The target was a stress-response A/B barrel domain-containing protein from Rhizoctonia solani.

Target sequence: MIIHCVLFKINDGDEEYKKKIRAAIEAALRAVPTISKEAEFGPPISLGDSKEYDFALIARFPDRTALDAYAKDPKHEEAKEKVIYPNVKREETIVYDLEYGANSEA

Starting nanobody (VHH), numbered sequentially along the chain: EVKLVESGGGLVQPGGSLRLSCAASGSISNLPIMGWYRQTPGKQRDLVADILTSGYTTYGDSVKGRFTISRDNTKNTVYLQMNSLKPEDTAVYYCYGLARSGAEYWGQGTQVTVSS

This is the structural model for those sequences.
């Protein structure tokens, strides 16, 4: 099992602009055929504690092959080029992938 | 000061087509989000379509597949091509723009009427 964690900083702007960008990121990434159906998106409960990261994706993949397929998906590249990169601070984006529990399947 | 000016509304028969245009004028160049909302009497404005500067589009479920939004960033103009029009599409159509500052801009609205 792999947990794919992505933290975004949306470009400086008002909350109404940021709400629109969050919705666009979520819609674009959910449209990627290889994304986990269990993918979840949301803003932080507390922005101050979040170091001003203001949107996150949490997704689960069964293995590295599934994660790699998502990473290489042309629809994923399109979402990055058309929605994410123009509207987020790309160099501050955090990707934290962790692998856990060979026997987590109960 | 930004002003949004719509054109292209009118009366059309069911199954017909119309093309709406909206030009942004004033001191603000390219708004990151532009689009169209529509309103029938007594109801809230509903999203028809919006489009980012990059060309990424979002559509309301009731118009998906029939309407196409596009924008020309050099003219600061957004277009709505409306095909296969139905009586249910009858509404006032408002051009919409959203700045990064959170400032919202609305056009005056253009009436679209789909009737025999």
């Amino acid at each position: 099992m792999i947990i794919h964690c992505v933290l975004f900083k949306i470009n400086d702007g008002d909350e109404e602009y940021k709400k629109k960008i969050r919705a666009a990121i979520e819609a674009a990434l959910r449209a990627v055929p290889t994304i986990s159906k269990e993918a979840e998106f949301g803003p932080p409960i507390s922005l101050g504690d979040s170091k001003e990261y203001d949107f996150a994706l949490i997704a689960r993949f069964p293995d590295r092959t599934a994660l790699d397929a998502y990473a290489k998906d042309p629809k994923h590249e399109e979402a990055k080029e058309k929605v994410i990169y123009p509207n987020v601070k790309r160099e501050e984006t955090i990707v934290y992938d962790l692998e856990y529990g060979a026997n987590s399947e109960a | 000061e930004v002003k949004l000016v719509e054109s292209g509304g009118g009366l059309v028969q069911p199954g017909g087509s119309l093309r709406l245009s909206c030009a942004a004028s004033g001191s603000i160049s390219n708004l990151p989000i532009m689009g169209w909302y529509r309103q029938t009497p007594g109801k809230q404005r509903d999203l028809v379509a919006d489009i980012l500067t990059s060309g990424y589009t979002t559509y309301g479920d009731s118009v998906k597949g029939r309407f196409t939004i596009s924008r020309d960033n050099t003219k600061n103009t957004v277009y709505l091509q409306m095909n296969s029009l139905k009586p249910e599409d009858t509404a006032v159509y408002y051009c919409y723009g959203l700045a990064r500052s959170g400032a919202e801009y609305w056009g005056q609205g253009t009436q679209v009427t789909v009737s025999s």

All structures and binding outcomes described here were computational predictions, and none came from an experiment.

## Trial 1: R100Y

The CDR3 mutation R100Y was predicted to destabilize the complex severely relative to the starting design, which remained the incumbent. Binder R100 had packed against target N11 and Y17, hydrogen-bonded to the backbone of target D12, and formed a backbone-to-backbone hydrogen bond with target D14. With tyrosine, the binder could not be placed reliably on the target. A rigid, neutral ring may have been a poor substitute for a flexible, positively charged side chain beside this acidic target loop.

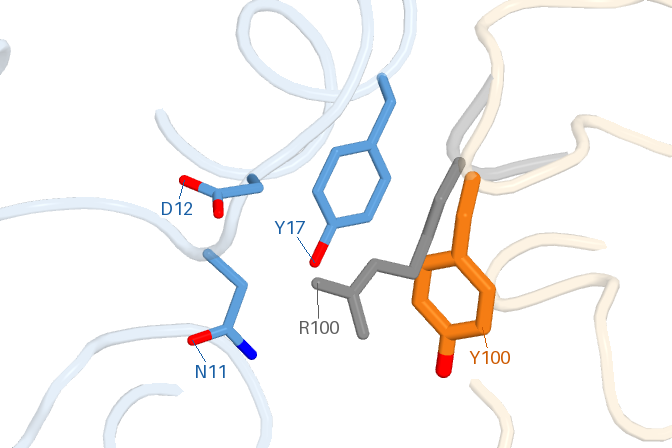
R100Y laid onto the earlier design's pose near target N11, D12 and Y17, with the old side chain in gray, the new one in orange and target residues in blue. Dashes in these pictures mark polar contacts in a single prediction; some don't hold up in repeat predictions, and the text doesn't count them.

## Trial 2: L52V/Y96Q

The L52V/Y96Q variant was predicted to bind far worse than the incumbent. Binder L52, in CDR2, had only grazed target A24, K82, V83 and N87, and binder Y96, in CDR3, had lain in marginal contact with target K20. The variant had no dependable binding pose. Valine shortened one side chain and added a branch next to the backbone, while glutamine replaced an aromatic ring with an amide. The effects could not be separated, and such light contacts did little to explain so large a loss.

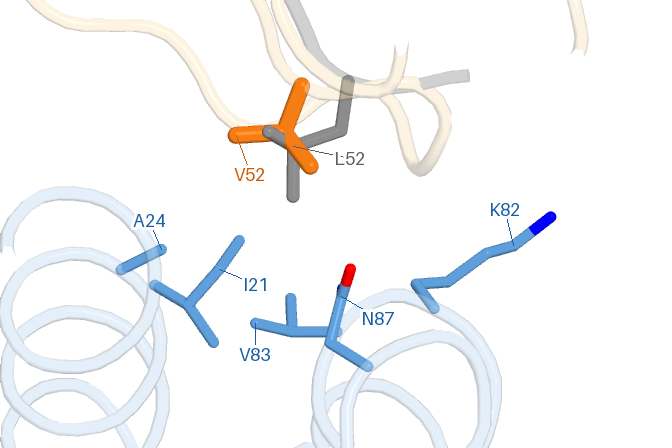
L52V near target I21, A24, K82, V83 and N87.

## Trial 3: A99R

For A99R, in CDR3, computed affinity for the target was higher than the incumbent's, and the mutation was carried forward. Both the alanine and the arginine merely brushed target Y17. Elsewhere, binder Y56 gained packing against target K82, and binder L98 lost its packing against target K20. These shifts offered no clear explanation. The added positive charge might have complemented nearby target D12, D14 and E16, but the new arginine formed no salt bridge.

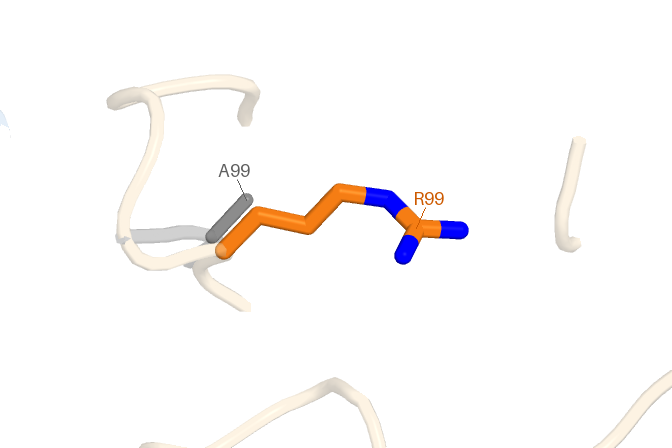
A99R, with no target residue close enough to be drawn.

## Trial 4: I33V/L52I

With I33V/L52I, predicted affinity fell sharply relative to the incumbent, now the A99R design. In that design, binder I33 in CDR1 packed against target K20, and binder L52 against target V83. No credible pose emerged for the double mutant. Both substitutions were conservative: one removed a single carbon, and the other moved a branch closer to the backbone. The result suggested that shape mattered as well as hydrophobicity at one or both sites, although this trial could not show which.

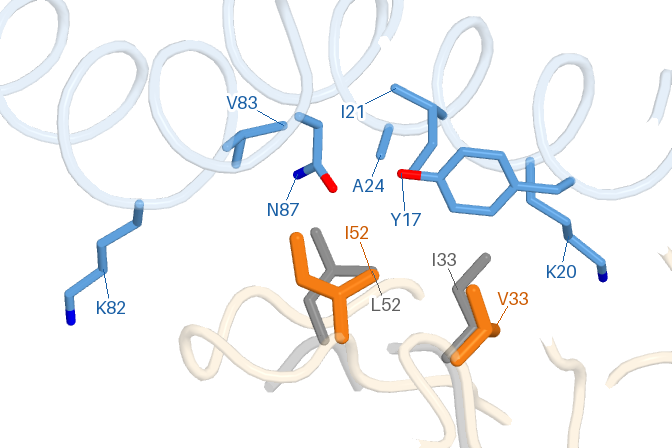
I33V and L52I near target Y17, K20, I21, A24, K82, V83 and N87.

## Trial 5: L52Y/Y56N

The binder bearing L52Y/Y56N, both in CDR2, underperformed the incumbent in predicted binding. Where the leucine had rested on target V83, the new tyrosine packed against target K20, I21 and A24 and hydrogen-bonded to the K20 backbone. Binder I33 also gained packing on target Y17, as did binder D50 on target K20.

At binder position 56, however, the original tyrosine had hydrogen-bonded to the backbone of target A28 and packed against target A28, K82 and V83, and asparagine retained only the V83 contact. Withdrawing a ring from this largely nonpolar helical surface may have outweighed the gains, but neither mutation was tested alone.

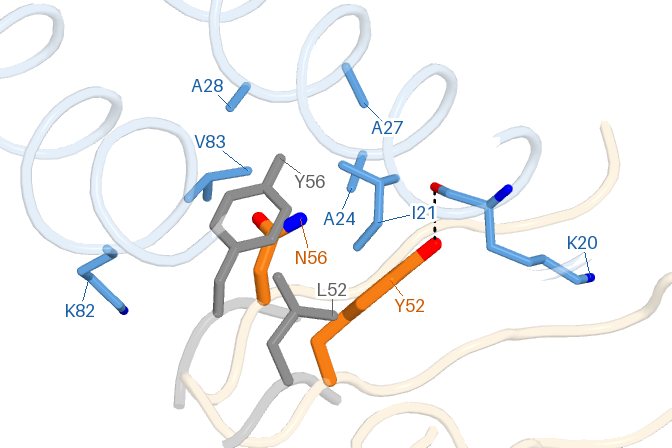
L52Y and Y56N near target K20, I21, A24, A27, A28, K82 and V83.

## Trial 6: R100V

R100V was predicted to make the complex less stable than the incumbent's. Valine preserved the packing on target Y17 and the main-chain hydrogen bond with target D14, which required no particular side chain. The hydrogen bond to the target D12 backbone disappeared, and binder Y56 no longer packed on target K82. Unlike tyrosine, the small valine was compatible with a defined pose, but it presumably lacked the reach and charge that suited arginine to this loop.

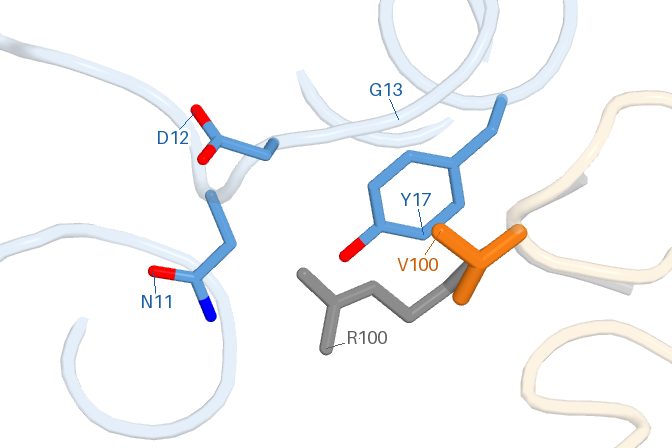
R100V near target N11, D12, G13 and Y17.

## Trial 7: D50R

Compared with the incumbent, the CDR2 variant D50R was expected to bind much more weakly. Binder D50 had formed a salt bridge with K20, on a target helix, and after the substitution no trustworthy pose was obtained. The charge reversal removed the lysine's acidic partner and put a longer, positively charged side chain in its place. Repulsion and crowding were both plausible causes of the loss.

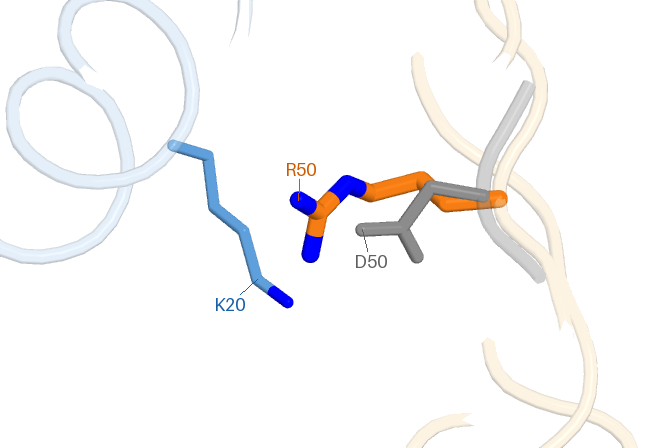
D50R laid onto the earlier design's pose near target K20.

## Trial 8: I33M

The computed affinity of I33M was lower than that of the incumbent. Methionine packed on target K20 as isoleucine had, and binder L98 regained its contact with the same lysine. However, the salt bridge between binder D50 and target K20 was lost, along with the hydrogen bond from binder Y56 to the target A28 backbone. The longer, unbranched side chain may have shifted the lysine or the seating of the binder, preserving nonpolar contact at the expense of the charge pair.

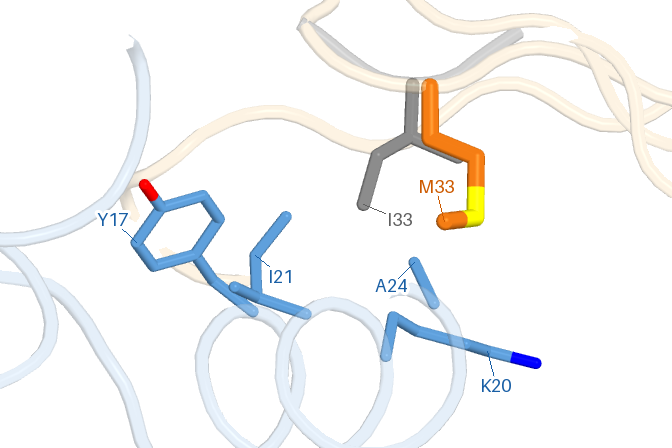
I33M near target Y17, K20, I21 and A24.

## Trial 9: I33Y/R100N

For I33Y/R100N, predicted affinity dropped below the incumbent's. The direct contacts were unchanged: binder Y33 packed on target K20, and binder N100 kept the hydrogen bonds to the target D12 and D14 backbones and the packing on target Y17.

The indirect changes repeated those of I33M. Binder L98 gained packing on target K20, while binder D50 lost its salt bridge and binder Y56 its hydrogen bond to target A28. This recurrence suggested that a longer or bulkier residue at position 33 disturbed the arrangement around the target lysine. The loss of positive charge at position 100 could also have contributed.

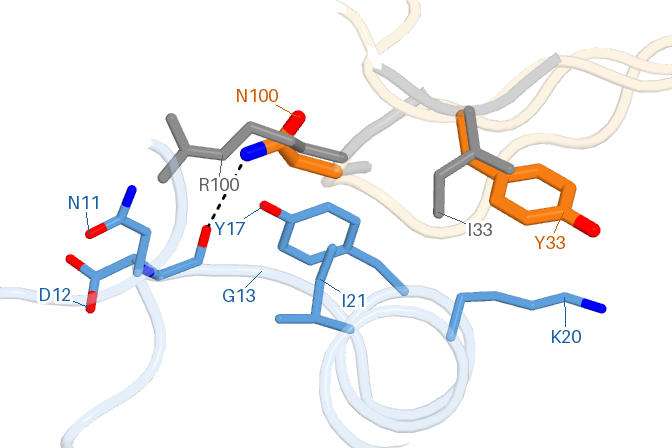
I33Y and R100N near target N11, D12, G13, Y17, K20 and I21.

## Trial 10: L52I

The binder carrying L52I alone performed far worse than the incumbent in the predictions. Leucine had packed on target V83, whereas its isomer left the binder without a well-defined pose. This mutation was therefore sufficient to account for the result of trial 4, leaving the effect of I33V unknown. Variants with valine or isoleucine at binder position 52 all lacked a reliable pose, while the one with tyrosine retained a pose. Branching at the β-carbon may thus have been poorly tolerated here, perhaps through its effect on the CDR2 backbone.

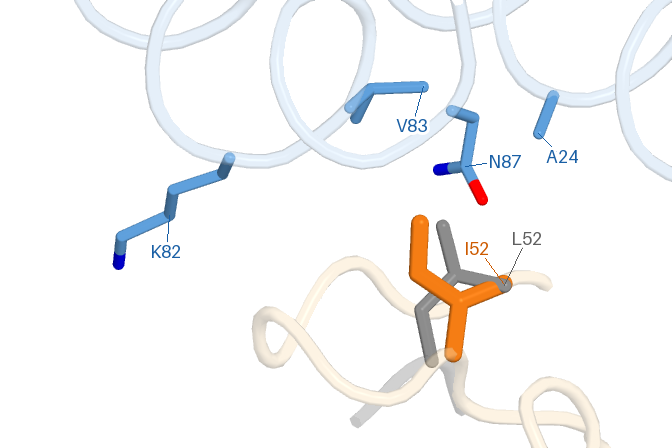
L52I near target A24, K82, V83 and N87.

## Trial 11: G102I

G102I, in CDR3, was predicted to weaken the complex greatly relative to the incumbent. Binder G102 had made only glancing contact with target D14, and the isoleucine variant could not be positioned with confidence. The contact itself explained little. Glycine allows backbone conformations that are unfavorable for other residues, so a bulky, branched replacement may have distorted the binder loop carrying R100 or crowded the target aspartate.

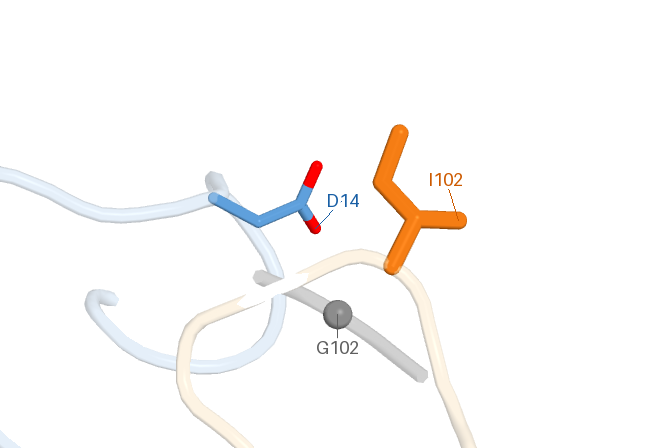
G102I laid onto the earlier design's pose near target D14.

## Trial 12: R100K/G102K

R100K/G102K was predicted to bind far less well than the incumbent. Binder R100 had engaged the target D12 and D14 backbones and the Y17 side chain, with binder G102 at the fringe of target D14. No convincing pose remained with the lysines, so extra positive charge near the acidic loop was not enough in itself. Loss of the glycine was a plausible cause, given trial 11, but lysine's lack of arginine's flat, hydrogen-bonding guanidinium group might also have mattered.

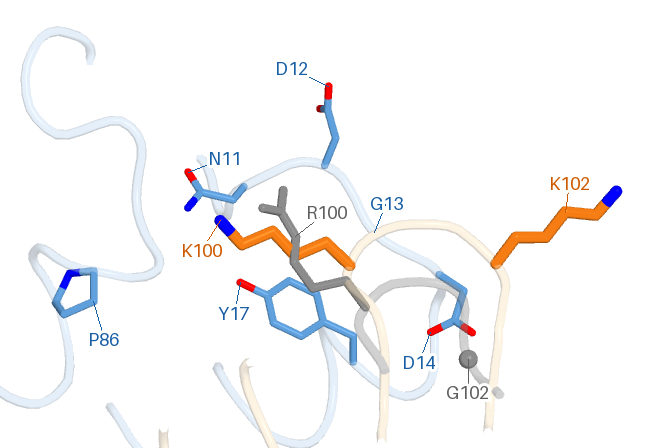
R100K and G102K near target N11, D12, G13, D14, Y17 and P86.

## Trial 13: Y56F

Y56F had a higher modelled affinity than the incumbent and was retained alongside A99R. Removing the hydroxyl from binder position 56 gave up the hydrogen bond to the target A28 backbone and the packing on target K82. The phenylalanine kept contact with target A28 and V83 and extended it to target A24 and A27. Binder D50 also gained packing against target K20. The small methyl side chains of these helical alanines probably offered a shallow, nonpolar surface on which a ring could settle, and this appeared to be worth more than the hydrogen bond.

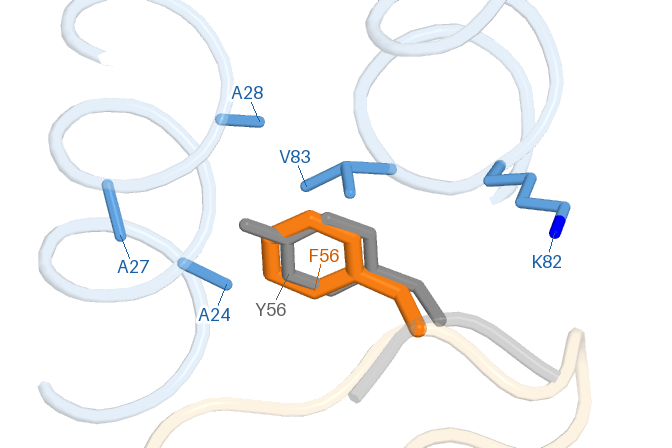
Y56F near target A24, A27, A28, K82 and V83.

## Trial 14: P32M

With the CDR1 mutation P32M, computed affinity declined relative to the incumbent, now A99R/Y56F. Methionine packed against target Y17, as proline had, but binder D50 lost its packing on target K20. The contacts gave only a partial explanation. Proline restricts the backbone and often stacks well on aromatic rings, so the more flexible methionine may have held this part of the binder less firmly in place.

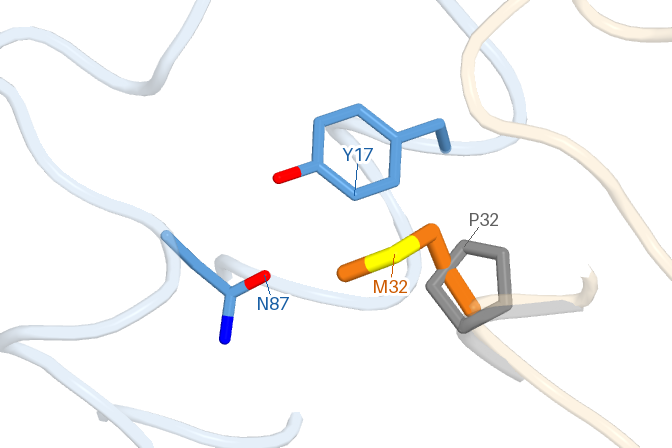
P32M near target Y17 and N87.

## Trial 15: T58V/A103V

The binder bearing T58V/A103V outperformed the incumbent in predicted binding, and both mutations were kept. Binder T58, in CDR2, had only skimmed target A24 and A27. Valine, similar in shape but with a methyl in place of the hydroxyl, packed on target A24, and binder L52 gained packing on the same alanine. Binder position 103, in CDR3, made no persistent target contact as either alanine or valine. The contacts pointed to fuller nonpolar coverage of the target helix, but the mutations were not tested separately, and an indirect contribution from A103V remained possible.

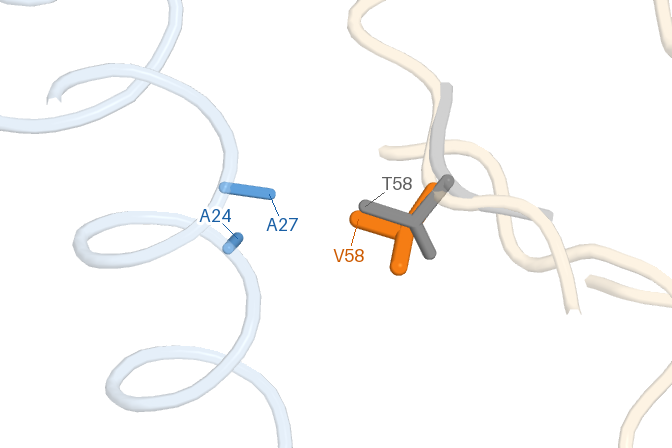
T58V near target A24 and A27.

## Trial 16: F56L

F56L was predicted to destabilize the complex markedly relative to the incumbent, now A99R/Y56F/T58V/A103V. Leucine retained the phenylalanine's packing on target A24, A28 and V83 but no longer reached target A27. Binder I33 gained packing on target Y17. These modest changes did not fully account for the size of the loss. A broad, flat ring probably covered the shallow surface better than a branched aliphatic side chain could.

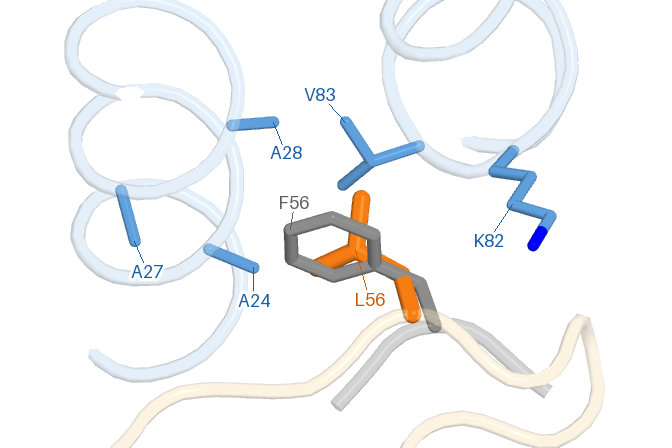
F56L near target A24, A27, A28, K82 and V83.

## Trial 17: F56H

The F56H variant was expected to bind worse than the incumbent. Histidine kept the contacts with target A28 and V83 and lost those with target A24 and A27. Its smaller, more polar ring was presumably a poorer match for the alanine patch. The predicted penalty was nevertheless milder than for leucine, which had preserved more of the packing, suggesting that a planar shape was valuable at this binder position.

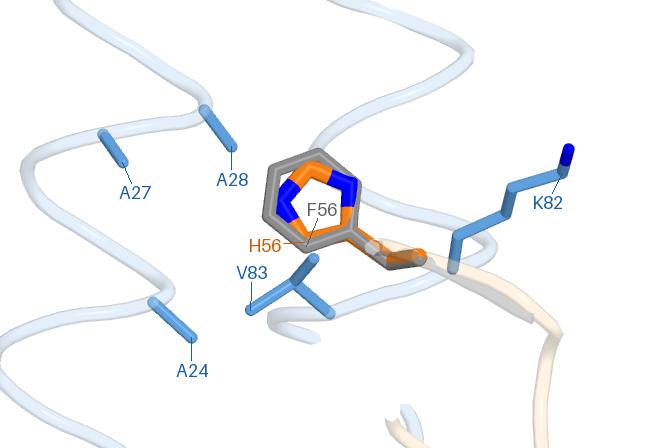
F56H near target A24, A27, A28, K82 and V83.

## Trial 18: M34A

For M34A, in CDR1, computed affinity was similar to the incumbent's, and the mutation was not adopted. Neither residue made sustained contact with the target, consistent with the neutral outcome. This methionine typically points into the core of a nanobody, so the result did not establish that truncating it would be harmless to folding.

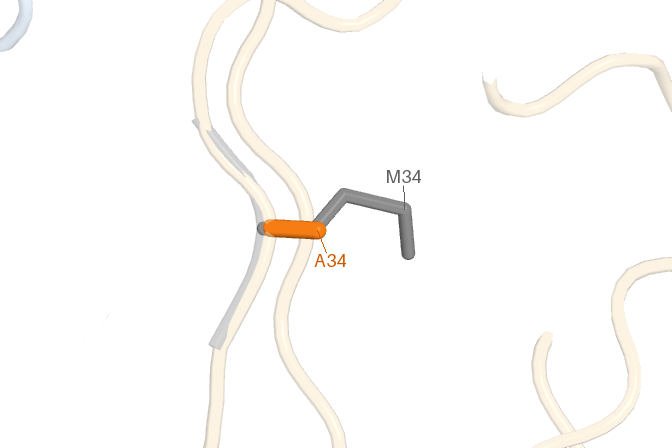
M34A, with no target residue close enough to be drawn.

## Final design and interface preferences

The best design overall carried Y56F/T58V/A99R/A103V. It was predicted to bind far better than the starting nanobody, and its interface was modelled with confidence.

Final sequence: EVKLVESGGGLVQPGGSLRLSCAASGSISNLPIMGWYRQTPGKQRDLVADILTSGFTVYGDSVKGRFTISRDNTKNTVYLQMNSLKPEDTAVYYCYGLRRSGVEYWGQGTQVTVSS

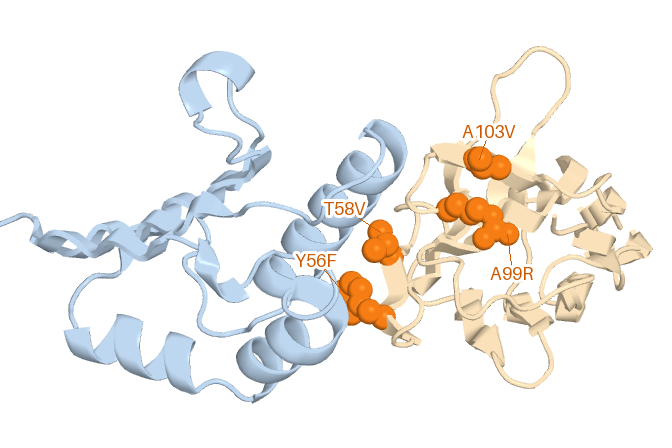
The whole final complex, with the target in pale blue, the binder in pale orange and side chains that differ from the start as orange spheres.

The predictions favored nonpolar coverage of the helical patch formed by target A24, A27, A28 and V83. Phenylalanine was the best residue tried at binder position 56, flanked by L52 and V58, although V58 was assessed only together with V103. Binder S54 complemented this patch by packing on target K82 and hydrogen-bonding to its backbone.

At target K20, the predictions favored an acidic partner in binder D50, accompanied by a hydrogen bond from framework Y37 and packing from binder I33 and Y96. Target Y17 was covered by binder P32, L98 and R100, the last of which also kept its backbone hydrogen bond with target D14. Near the acidic target loop, the preferred binder residues were arginine at 99 and 100 and glycine at 102. Binder E104 remained close to the like-charged target E16, a possible liability that was not tested.

The predictions argued against a positive charge at binder position 50, longer or bulkier residues at 33, β-branching at 52, aliphatic or smaller polar substitutes at 56, and the tested replacements of P32, R100 and G102.